Target, a DUF4468 domain-containing protein from a Flavobacteriales bacterium: MGRYFWLLFALLAGRFGIAQSADSSMAITFTGAINLPLAMKPMHALAMEAWKVSFGREPGAAIVLNDADKGVLEATAHFNYRSAKLNGREETMGRVSYRVRIRSENGTCSVGVTQFKHQGNKAALRGGIDLGLVTVSGPPLGRTPGLSPWGAKNIMAEVRARSRSTADRVIRAFVAAMQATASDR
Starting design, a 66-residue minibinder: MVIIINLTPSGKEQVLAFDPETDELRELTEEEAEDALESDGFGFDSEEDMDEMFRRTGKALREANR

Computed backbone of the complex, before any changes:
Amino acid sequence: MGRYFWLLFALLAGRFGIAQSADSSMAITFTGAINLPLAMKPMHALAMEAWKVSFGREPGAAIVLNDADKGVLEATAHFNYRSAKLNGREETMGRVSYRVRIRSENGTCSVGVTQFKHQGNKAALRGGIDLGLVTVSGPPLGRTPGLSPWGAKNIMAEVRARSRSTADRVIRAFVAAMQATASDR
Amino acid sequence: MVIIINLTPSGKEQVLAFDPETDELRELTEEEAEDALESDGFGFDSEEDMDEMFRRTGKALREANR
Repeated sequence: MGRYFWLLFALLAGRFGIAQSADSSMAITFTGAINLPLAMKPMHALAMEAWKVSFGREPGAAIVLNDADKGVLEATAHFNYRSAKLNGREETMGRVSYRVRIRSENGTCSVGVTQFKHQGNKAALRGGIDLGLVTVSGPPLGRTPGLSPWGAKNIMAEVRARSRSTADRVIRAFVAAMQATASDR
Repeated sequence: MVIIINLTPSGKEQVLAFDPETDELRELTEEEAEDALESDGFGFDSEEDMDEMFRRTGKALREANR
């Protein structure tokens, strides 16, 4: 009773409503963290090693920024996408690219997975439909010629769920690799 | 709410909710975490805003682990 009541009130709070409205067009972001008794530079070195065995094994993985002085590692990757829904499957088949940002500080390493972008396979018979940036909620921001508004919204929701599943899996792998490598030292 | 997959120093995996209005952390129960990871989303306007959020959450995590 009280726990359910708390969750309902938190979801209905005016701040949530305002933040939900302002956040709906922003790039959805998934986060992870780990605390280790390391200074920033050793933490960053550890994060580089953990990246290699986690995010670095993902399709298309590449480091795009390695700033050891600021403790920042940025990378990109993708996953292949094929809808489980019959409507729009061929038209939206393609890839979802994303960015990973890992920040090391004294005592903490944080990771964000963000900037998921859906691109249809342009070599497909129908010329692949791009859903674009995966936002916090709602339908695609841009036009999706060839899909009904309802179809585009439903496919985007599936892409969002696949993005969350991918991020959760690889974030867990990353923080586990951080812990395992730190324990071996 | 910002949902964080966290690994404690003891190696326990937990899911935390961070309130960006108050900078408060709360450990979610297994049922709460399952629901939050499937439905909740958060975004940032820029990489700078995400970095600041990381700084705030990192500080809160270090304080919670004292």

The site on the target combined a strand edge (F30 to N35), a sheet face rich in arginine (R99, R101, R103) with E74 and E105 nearby, and a helix running from R164 to Q179. The binder's first strand paired with T31 and A33 through its backbone, while I5 and L7 reached the helix. Its second helix set E47, D51 and R62 against the charged sheet, with M50 and F54 packed beside them. Between these parts, a loop around F42 and F44 met T29. Structures and outcomes alike were computed: every change in binding described here is a prediction, and none was measured.

**Step 1: positions 10 and 44**

Two loop mutations were made together: S to D at position 10, where the serine only grazed the target's Q179, and F to R at position 44, where the phenylalanine packed against T29. Predicted binding was far weaker, and the working design was kept. D10 touched nothing steadily, R44 made only slight contact around M26 and T29, and the binder shifted on the target. Losing the aromatic ring at 44 may have contributed, but the pair cannot be separated.

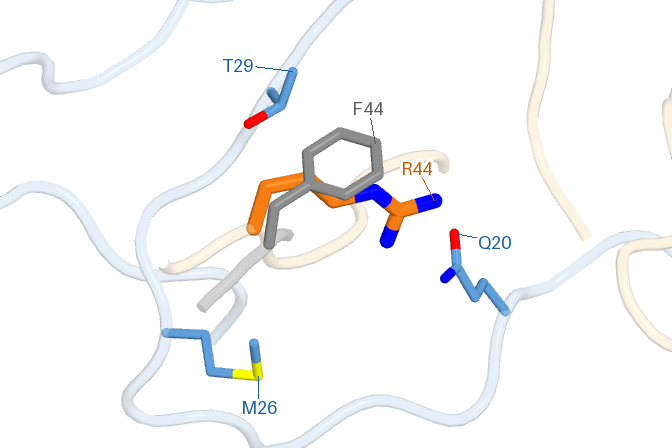
F to R at position 44, with the old side chain in gray, the new one in orange and target residues Q20, M26 and T29 in blue. Each close-up shows one of several predicted models, with close polar atoms joined by dashes; the description keeps to bonds found in a majority of the models.

**Step 2: positions 39 and 51**

In the working design, S39 sat on the first helix at the margin of the target's R164, and D51 on the second helix formed a salt bridge with R101. The mutations were S to P at position 39 and D to G at position 51. The double variant ranked far lower and was dropped, with no reliable placement on the target. Glycine cannot supply the lost negative charge, a likely factor, though the proline may also have done harm.

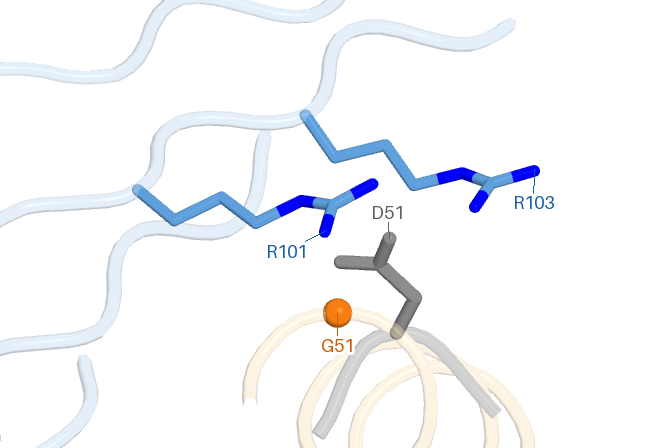
D to G at position 51, near target residues R101 and R103.

**Step 3: position 42**

F42, in the loop before the second helix, paired backbone to backbone with the target's T29. The mutation was F to Q at position 42. It was computed to be unfavorable, and phenylalanine stayed. The backbone pairing survived and D51 even gained a salt bridge with R103, so the listed contacts do not explain the drop; the loss of a large aromatic side chain is the probable cause.

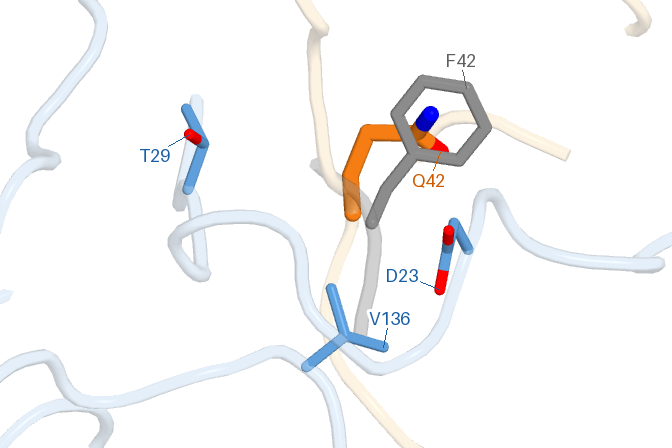
F to Q at position 42, near target residues D23, T29 and V136.

**Step 4: position 42 again**

The next mutation, F to I at position 42, exchanged the same phenylalanine for a smaller, still greasy side chain. By the score the variant was greatly inferior, and it was not carried forward. I42 also kept the backbone pairing with the target's T29. Hydrophobic character alone therefore seemed insufficient here, which again suggests a need for the aromatic ring.

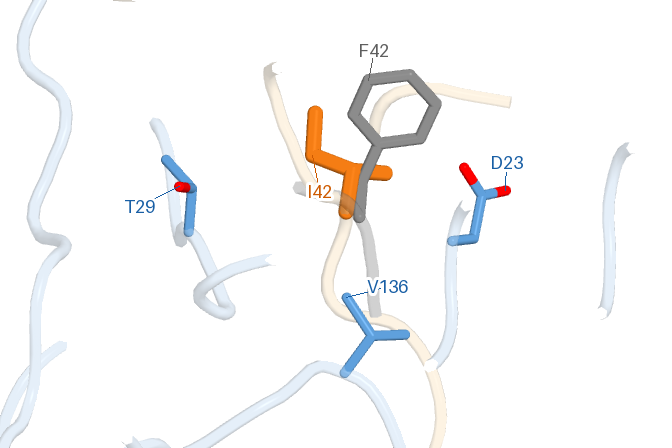
F to I at position 42, near target residues D23, T29 and V136.

**Step 5: position 47**

E47, on the second helix, formed a salt bridge with the target's R101 but lay close to the like-charged E74. The mutation, E to R at position 47, reversed its charge. Predicted affinity was essentially unchanged, and the glutamate was retained. R47 bridged to E74 instead, now with R99 and R101 as like-charged neighbors. One attraction had probably been traded for another.

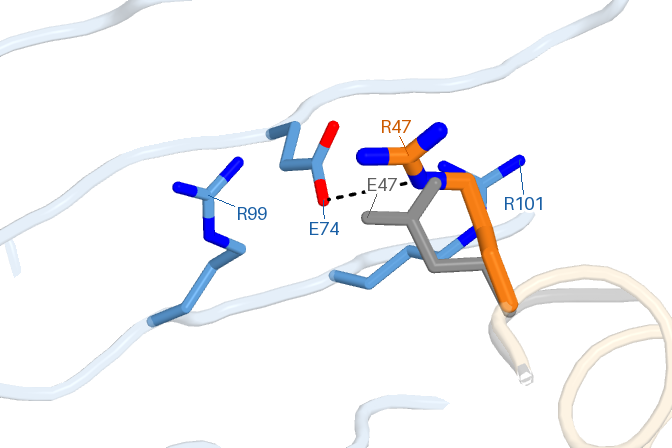
E to R at position 47, near target residues E74, R99 and R101.

**Step 6: positions 5 and 41**

I5, in the first strand, paired with the backbone of the target's T31 and A33 and packed on D168, I171 and R172. G41, in the loop, lay at the fringe of I28, V136 and R164. The mutations were I to S at position 5 and G to I at position 41. Predicted binding was much weaker, no dependable pose emerged, and both were discarded. Serine is too small and polar to replace isoleucine's packing, a plausible cause, but the change at 41 is not excluded.

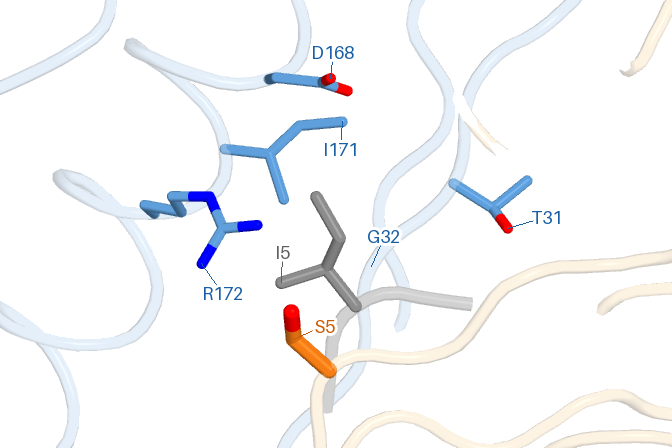
I to S at position 5, laid onto the earlier design's pose, near target residues T31, G32, D168, I171 and R172.

**Step 7: positions 7 and 13**

L7 paired with the target's A33 and packed on I34, V175 and Q179; E13, in the second strand, formed a salt bridge with R172. The mutations were L to E at position 7 and E to L at position 13. The pair ranked about level with the working design, which was left as it was. E7 lost the pairing but still lay against V175, A176 and Q179, while L13 packed on R172 without the salt bridge. New packing on A33 by the binder's I4 and L61 may have offset these losses.

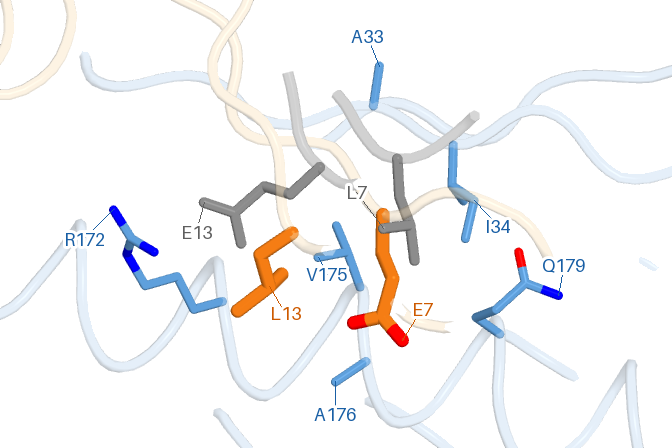
L to E at position 7 and E to L at position 13, near target residues A33, I34, R172, V175, A176 and Q179.

**Step 8: position 6**

N6, between two well-packed strand residues, made only light contact with the target's A33 and I34. The mutation was N to E at position 6. Predicted affinity decreased sharply, and asparagine was kept. E6 itself gained little, but the binder shifted and L7 lost both its pairing with A33 and its packing on I34. The longer, charged side chain probably fitted poorly beside this strand edge.

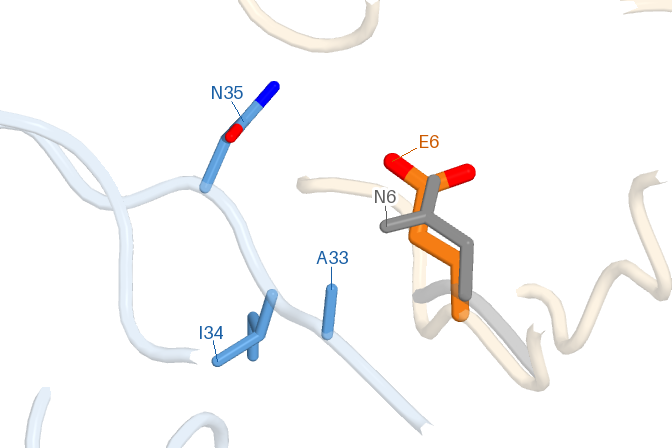
N to E at position 6, near target residues A33, I34 and N35.

**Step 9: positions 5 and 37**

Here I5, with the contacts described above, was shortened by I to V at position 5. At the same time L37, whose backbone hydrogen-bonded to the target's R164, was changed by L to I at position 37. The variant was far inferior by the score and went no further. V5 kept its backbone pairing and its contact with R172 but no longer packed on D168 or I171; I37 kept its hydrogen bond. The smaller side chain at 5 is the likelier culprit, though this was not isolated.

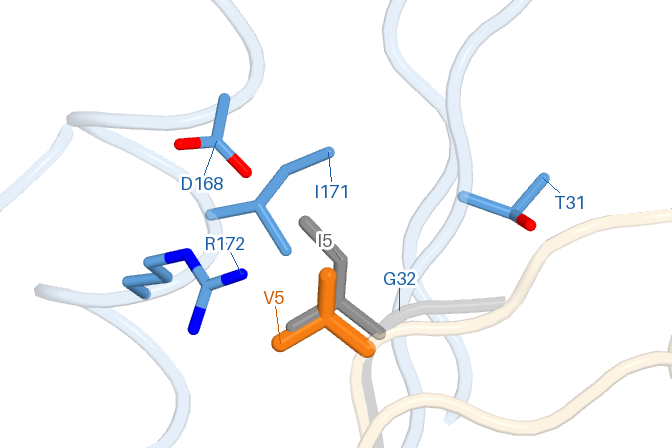
I to V at position 5, near target residues T31, G32, D168, I171 and R172.

**Step 10: position 52**

E52, on the second helix, came only marginally near the target's R103. The mutation was E to K at position 52. It made almost no difference to predicted binding, and the glutamate stayed. K52 had no steady contact, while D51 gained a salt bridge with R103 and F54 packed on T31. The position probably lies too far out for its charge to matter much.

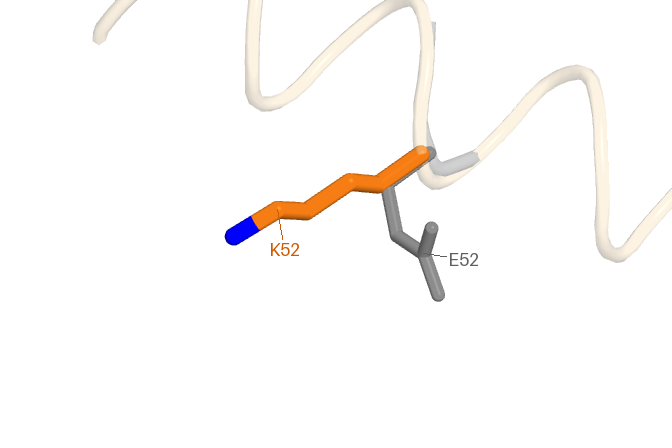
E to K at position 52, with no target residue close enough to be drawn.

**Step 11: position 45**

D45, in the loop, skirted the target's M26. The mutation was D to I at position 45. The variant ranked lower, and aspartate was kept. I45 did pack on M26, as a hydrophobic residue might, so the contacts do not explain the loss.

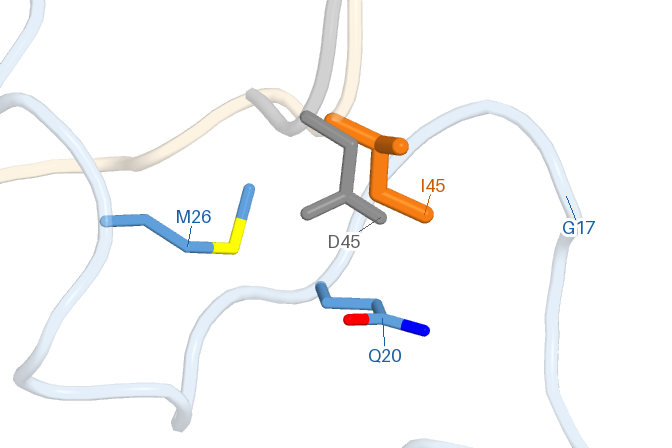
D to I at position 45, near target residues G17, Q20 and M26.

**Step 12: position 43**

G43 lay between F42 and F44, lightly touching the target's M26, A27, T29 and V136. The mutation was G to Y at position 43. Predicted binding was weaker, and glycine remained. Y43 packed on S25, M26 and V136, and F54 gained contact with T31. More contact did not bring a better prediction, and the reason is not visible; a bulky side chain may simply suit this spot poorly.

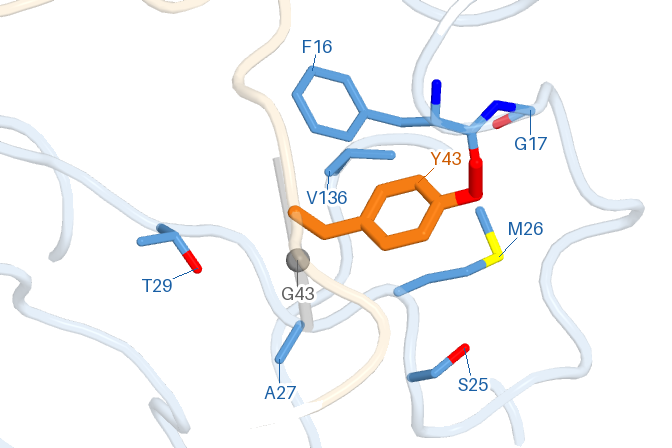
G to Y at position 43, near target residues S25, M26, A27, T29 and V136.

**Step 13: position 4**

I4, in the first strand, packed on the target's G32. The mutation, I to V at position 4, removed a single carbon. It was computed to be highly unfavorable, and isoleucine was restored. V4 reached both G32 and A33, yet the neighboring L7 lost its backbone pairing with A33. That lost pairing probably mattered, though why valine should cause it is unclear.

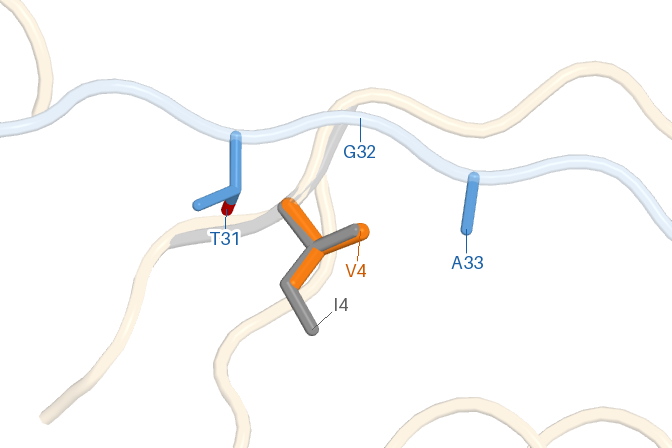
I to V at position 4, near target residues T31, G32 and A33.

**Step 14: position 41**

G41 was still only brushing the target's I28, V136 and R164. The mutation was G to W at position 41. Predicted affinity increased, and W41 was carried into the working design. The tryptophan packed on I28, F30, V136, R160 and R164, while F42 now also packed on T29 and T31. A large aromatic surface probably filled space that glycine had left empty.

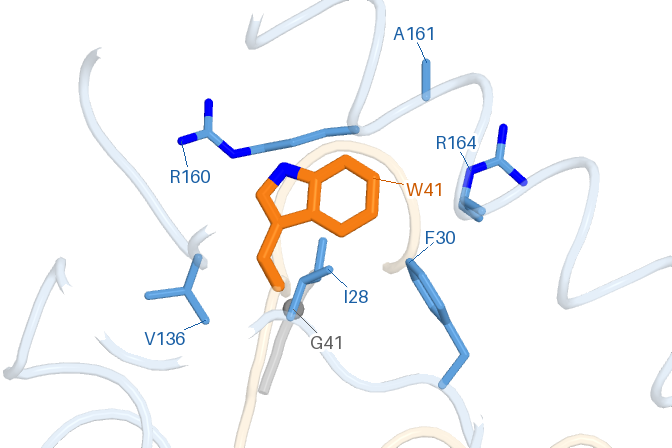
G to W at position 41, near target residues I28, F30, V136, R160, A161 and R164.

**Step 15: positions 44 and 50**

F44 packed on the target's T29 and M50 on R101. The mutations were F to Y at position 44 and M to W at position 50. The pair ranked far below the new working design and was rejected. Y44 kept T29, and W50 spread over R101, G112 and T114, but I3 lost its backbone hydrogen bond to T31 and F42 its packing there. The bulkier W50 may have disturbed its surroundings, though the two changes were not separated.

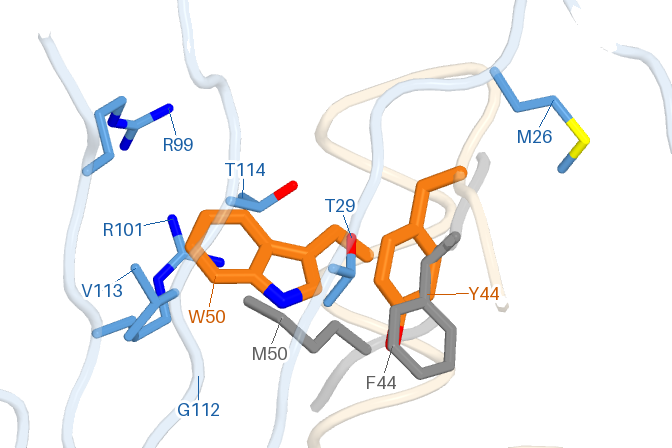
M to W at position 50 and F to Y at position 44, near target residues M26, T29, R99, R101, G112 and T114.

**Step 16: positions 55 and 57**

R55 ran close to the target's E105, and T57 touched nothing steadily; both are on the second helix. The mutations were R to E at position 55 and T to F at position 57. Predicted binding was weaker, and neither was kept. F57 packed on A33, while E55 sat near both R103 and E105. Placing a negative charge by E105 may have cost something, but the contacts do not settle which mutation was responsible.

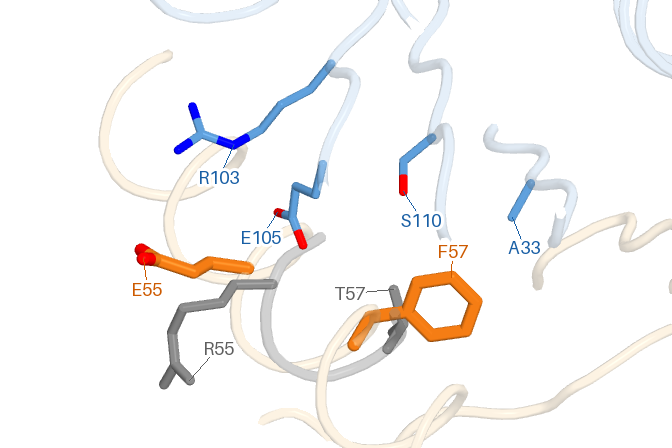
R to E at position 55 and T to F at position 57, near target residues A33, R103, E105 and S110.

**Step 17: position 42 beside W41**

With W41 in place, F42 both paired with the target's T29 and packed on T29 and T31. The mutation F to Q at position 42 was made in this new setting. By the score it was inferior by a wide margin, and phenylalanine stayed. Q42 kept the backbone pairing but lost the packing, consistent with a polar side chain replacing an aromatic one.

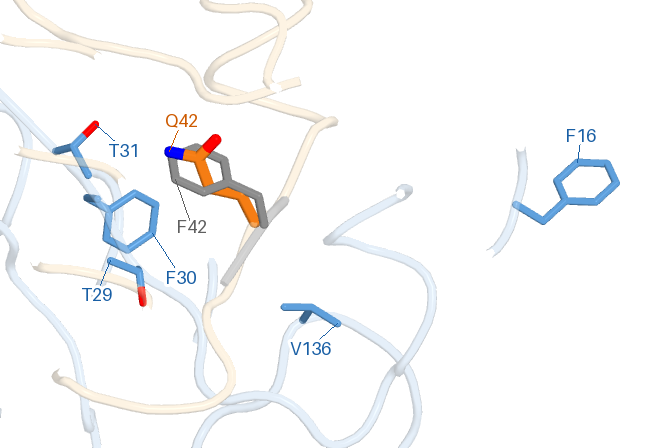
F to Q at position 42, near target residues F16, T29, F30, T31 and V136.

**Step 18: positions 41 and 47**

W41 covered the target's I28, F30, V136, R160 and R164; E47 bridged to R101 with E74 close by. The mutations were W to P at position 41 and E to D at position 47. The variant ranked higher and became the working design. P41 retained only I28 and V136, whereas D47 formed salt bridges with both R99 and R101. The added charge pairing may have helped, but the two changes were not tested apart.

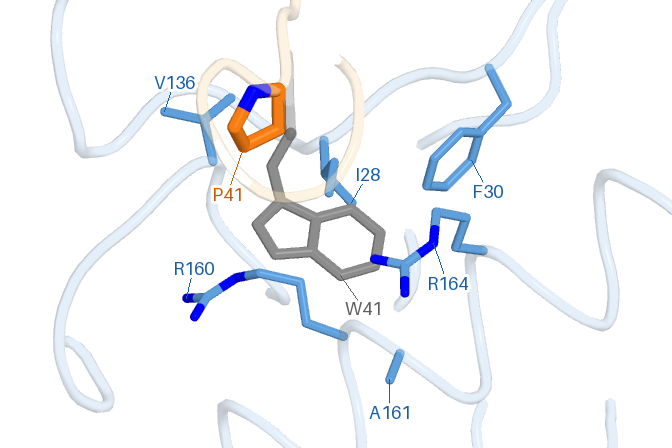
W to P at position 41, near target residues I28, F30, V136, R160, A161 and R164.

**The final design**

The best design overall was the one from step 18, which differs from the start by G to P at position 41 and E to D at position 47. It was predicted to bind far more strongly than the starting design.

Final design: MVIIINLTPSGKEQVLAFDPETDELRELTEEEAEDALESDPFGFDSDEDMDEMFRRTGKALREANR

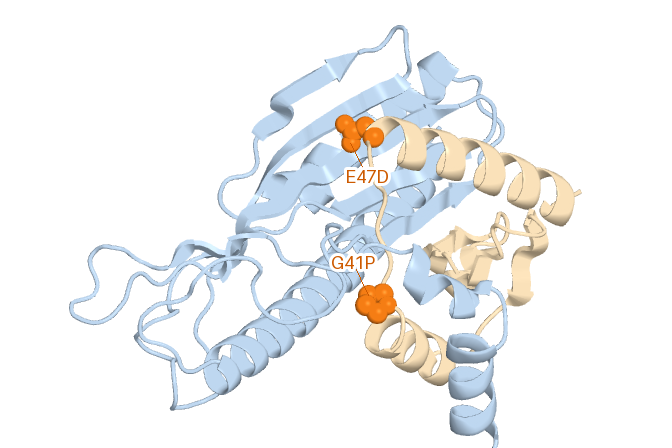
The whole final complex, with the target in pale blue, the binder in pale orange and the side chains that differ from the start as orange spheres.

**What this target wants from a binder**

The predictions favor a first strand that pairs with the target's T31 and A33 and carries isoleucine at positions 4 and 5. Valine at 4 was costly on its own; at 5, serine and valine both failed, but always with a partner mutation. N6 is best not replaced by glutamate. Positions 7 and 13 tolerated a joint exchange.

Position 42 gave the firmest lesson: it needs phenylalanine, since glutamine failed in two settings and isoleucine in one. F44 also seems worth keeping, though its replacements were never tested alone. Tyrosine at 43 and isoleucine at 45 added contact but lowered the ranking. At 41, tryptophan improved on glycine, and proline did well alongside D47.

Against R99, R101 and R103, acidic side chains at 47 and 51 fit the charge of the surface, although arginine at 47 was tolerated through E74, and the loss of D51 was tested only with a second change. M50 and R55 are safer kept, with the same caution. R62, which bridges to E105, was never varied. Above all, extra contact was no guarantee of a better prediction.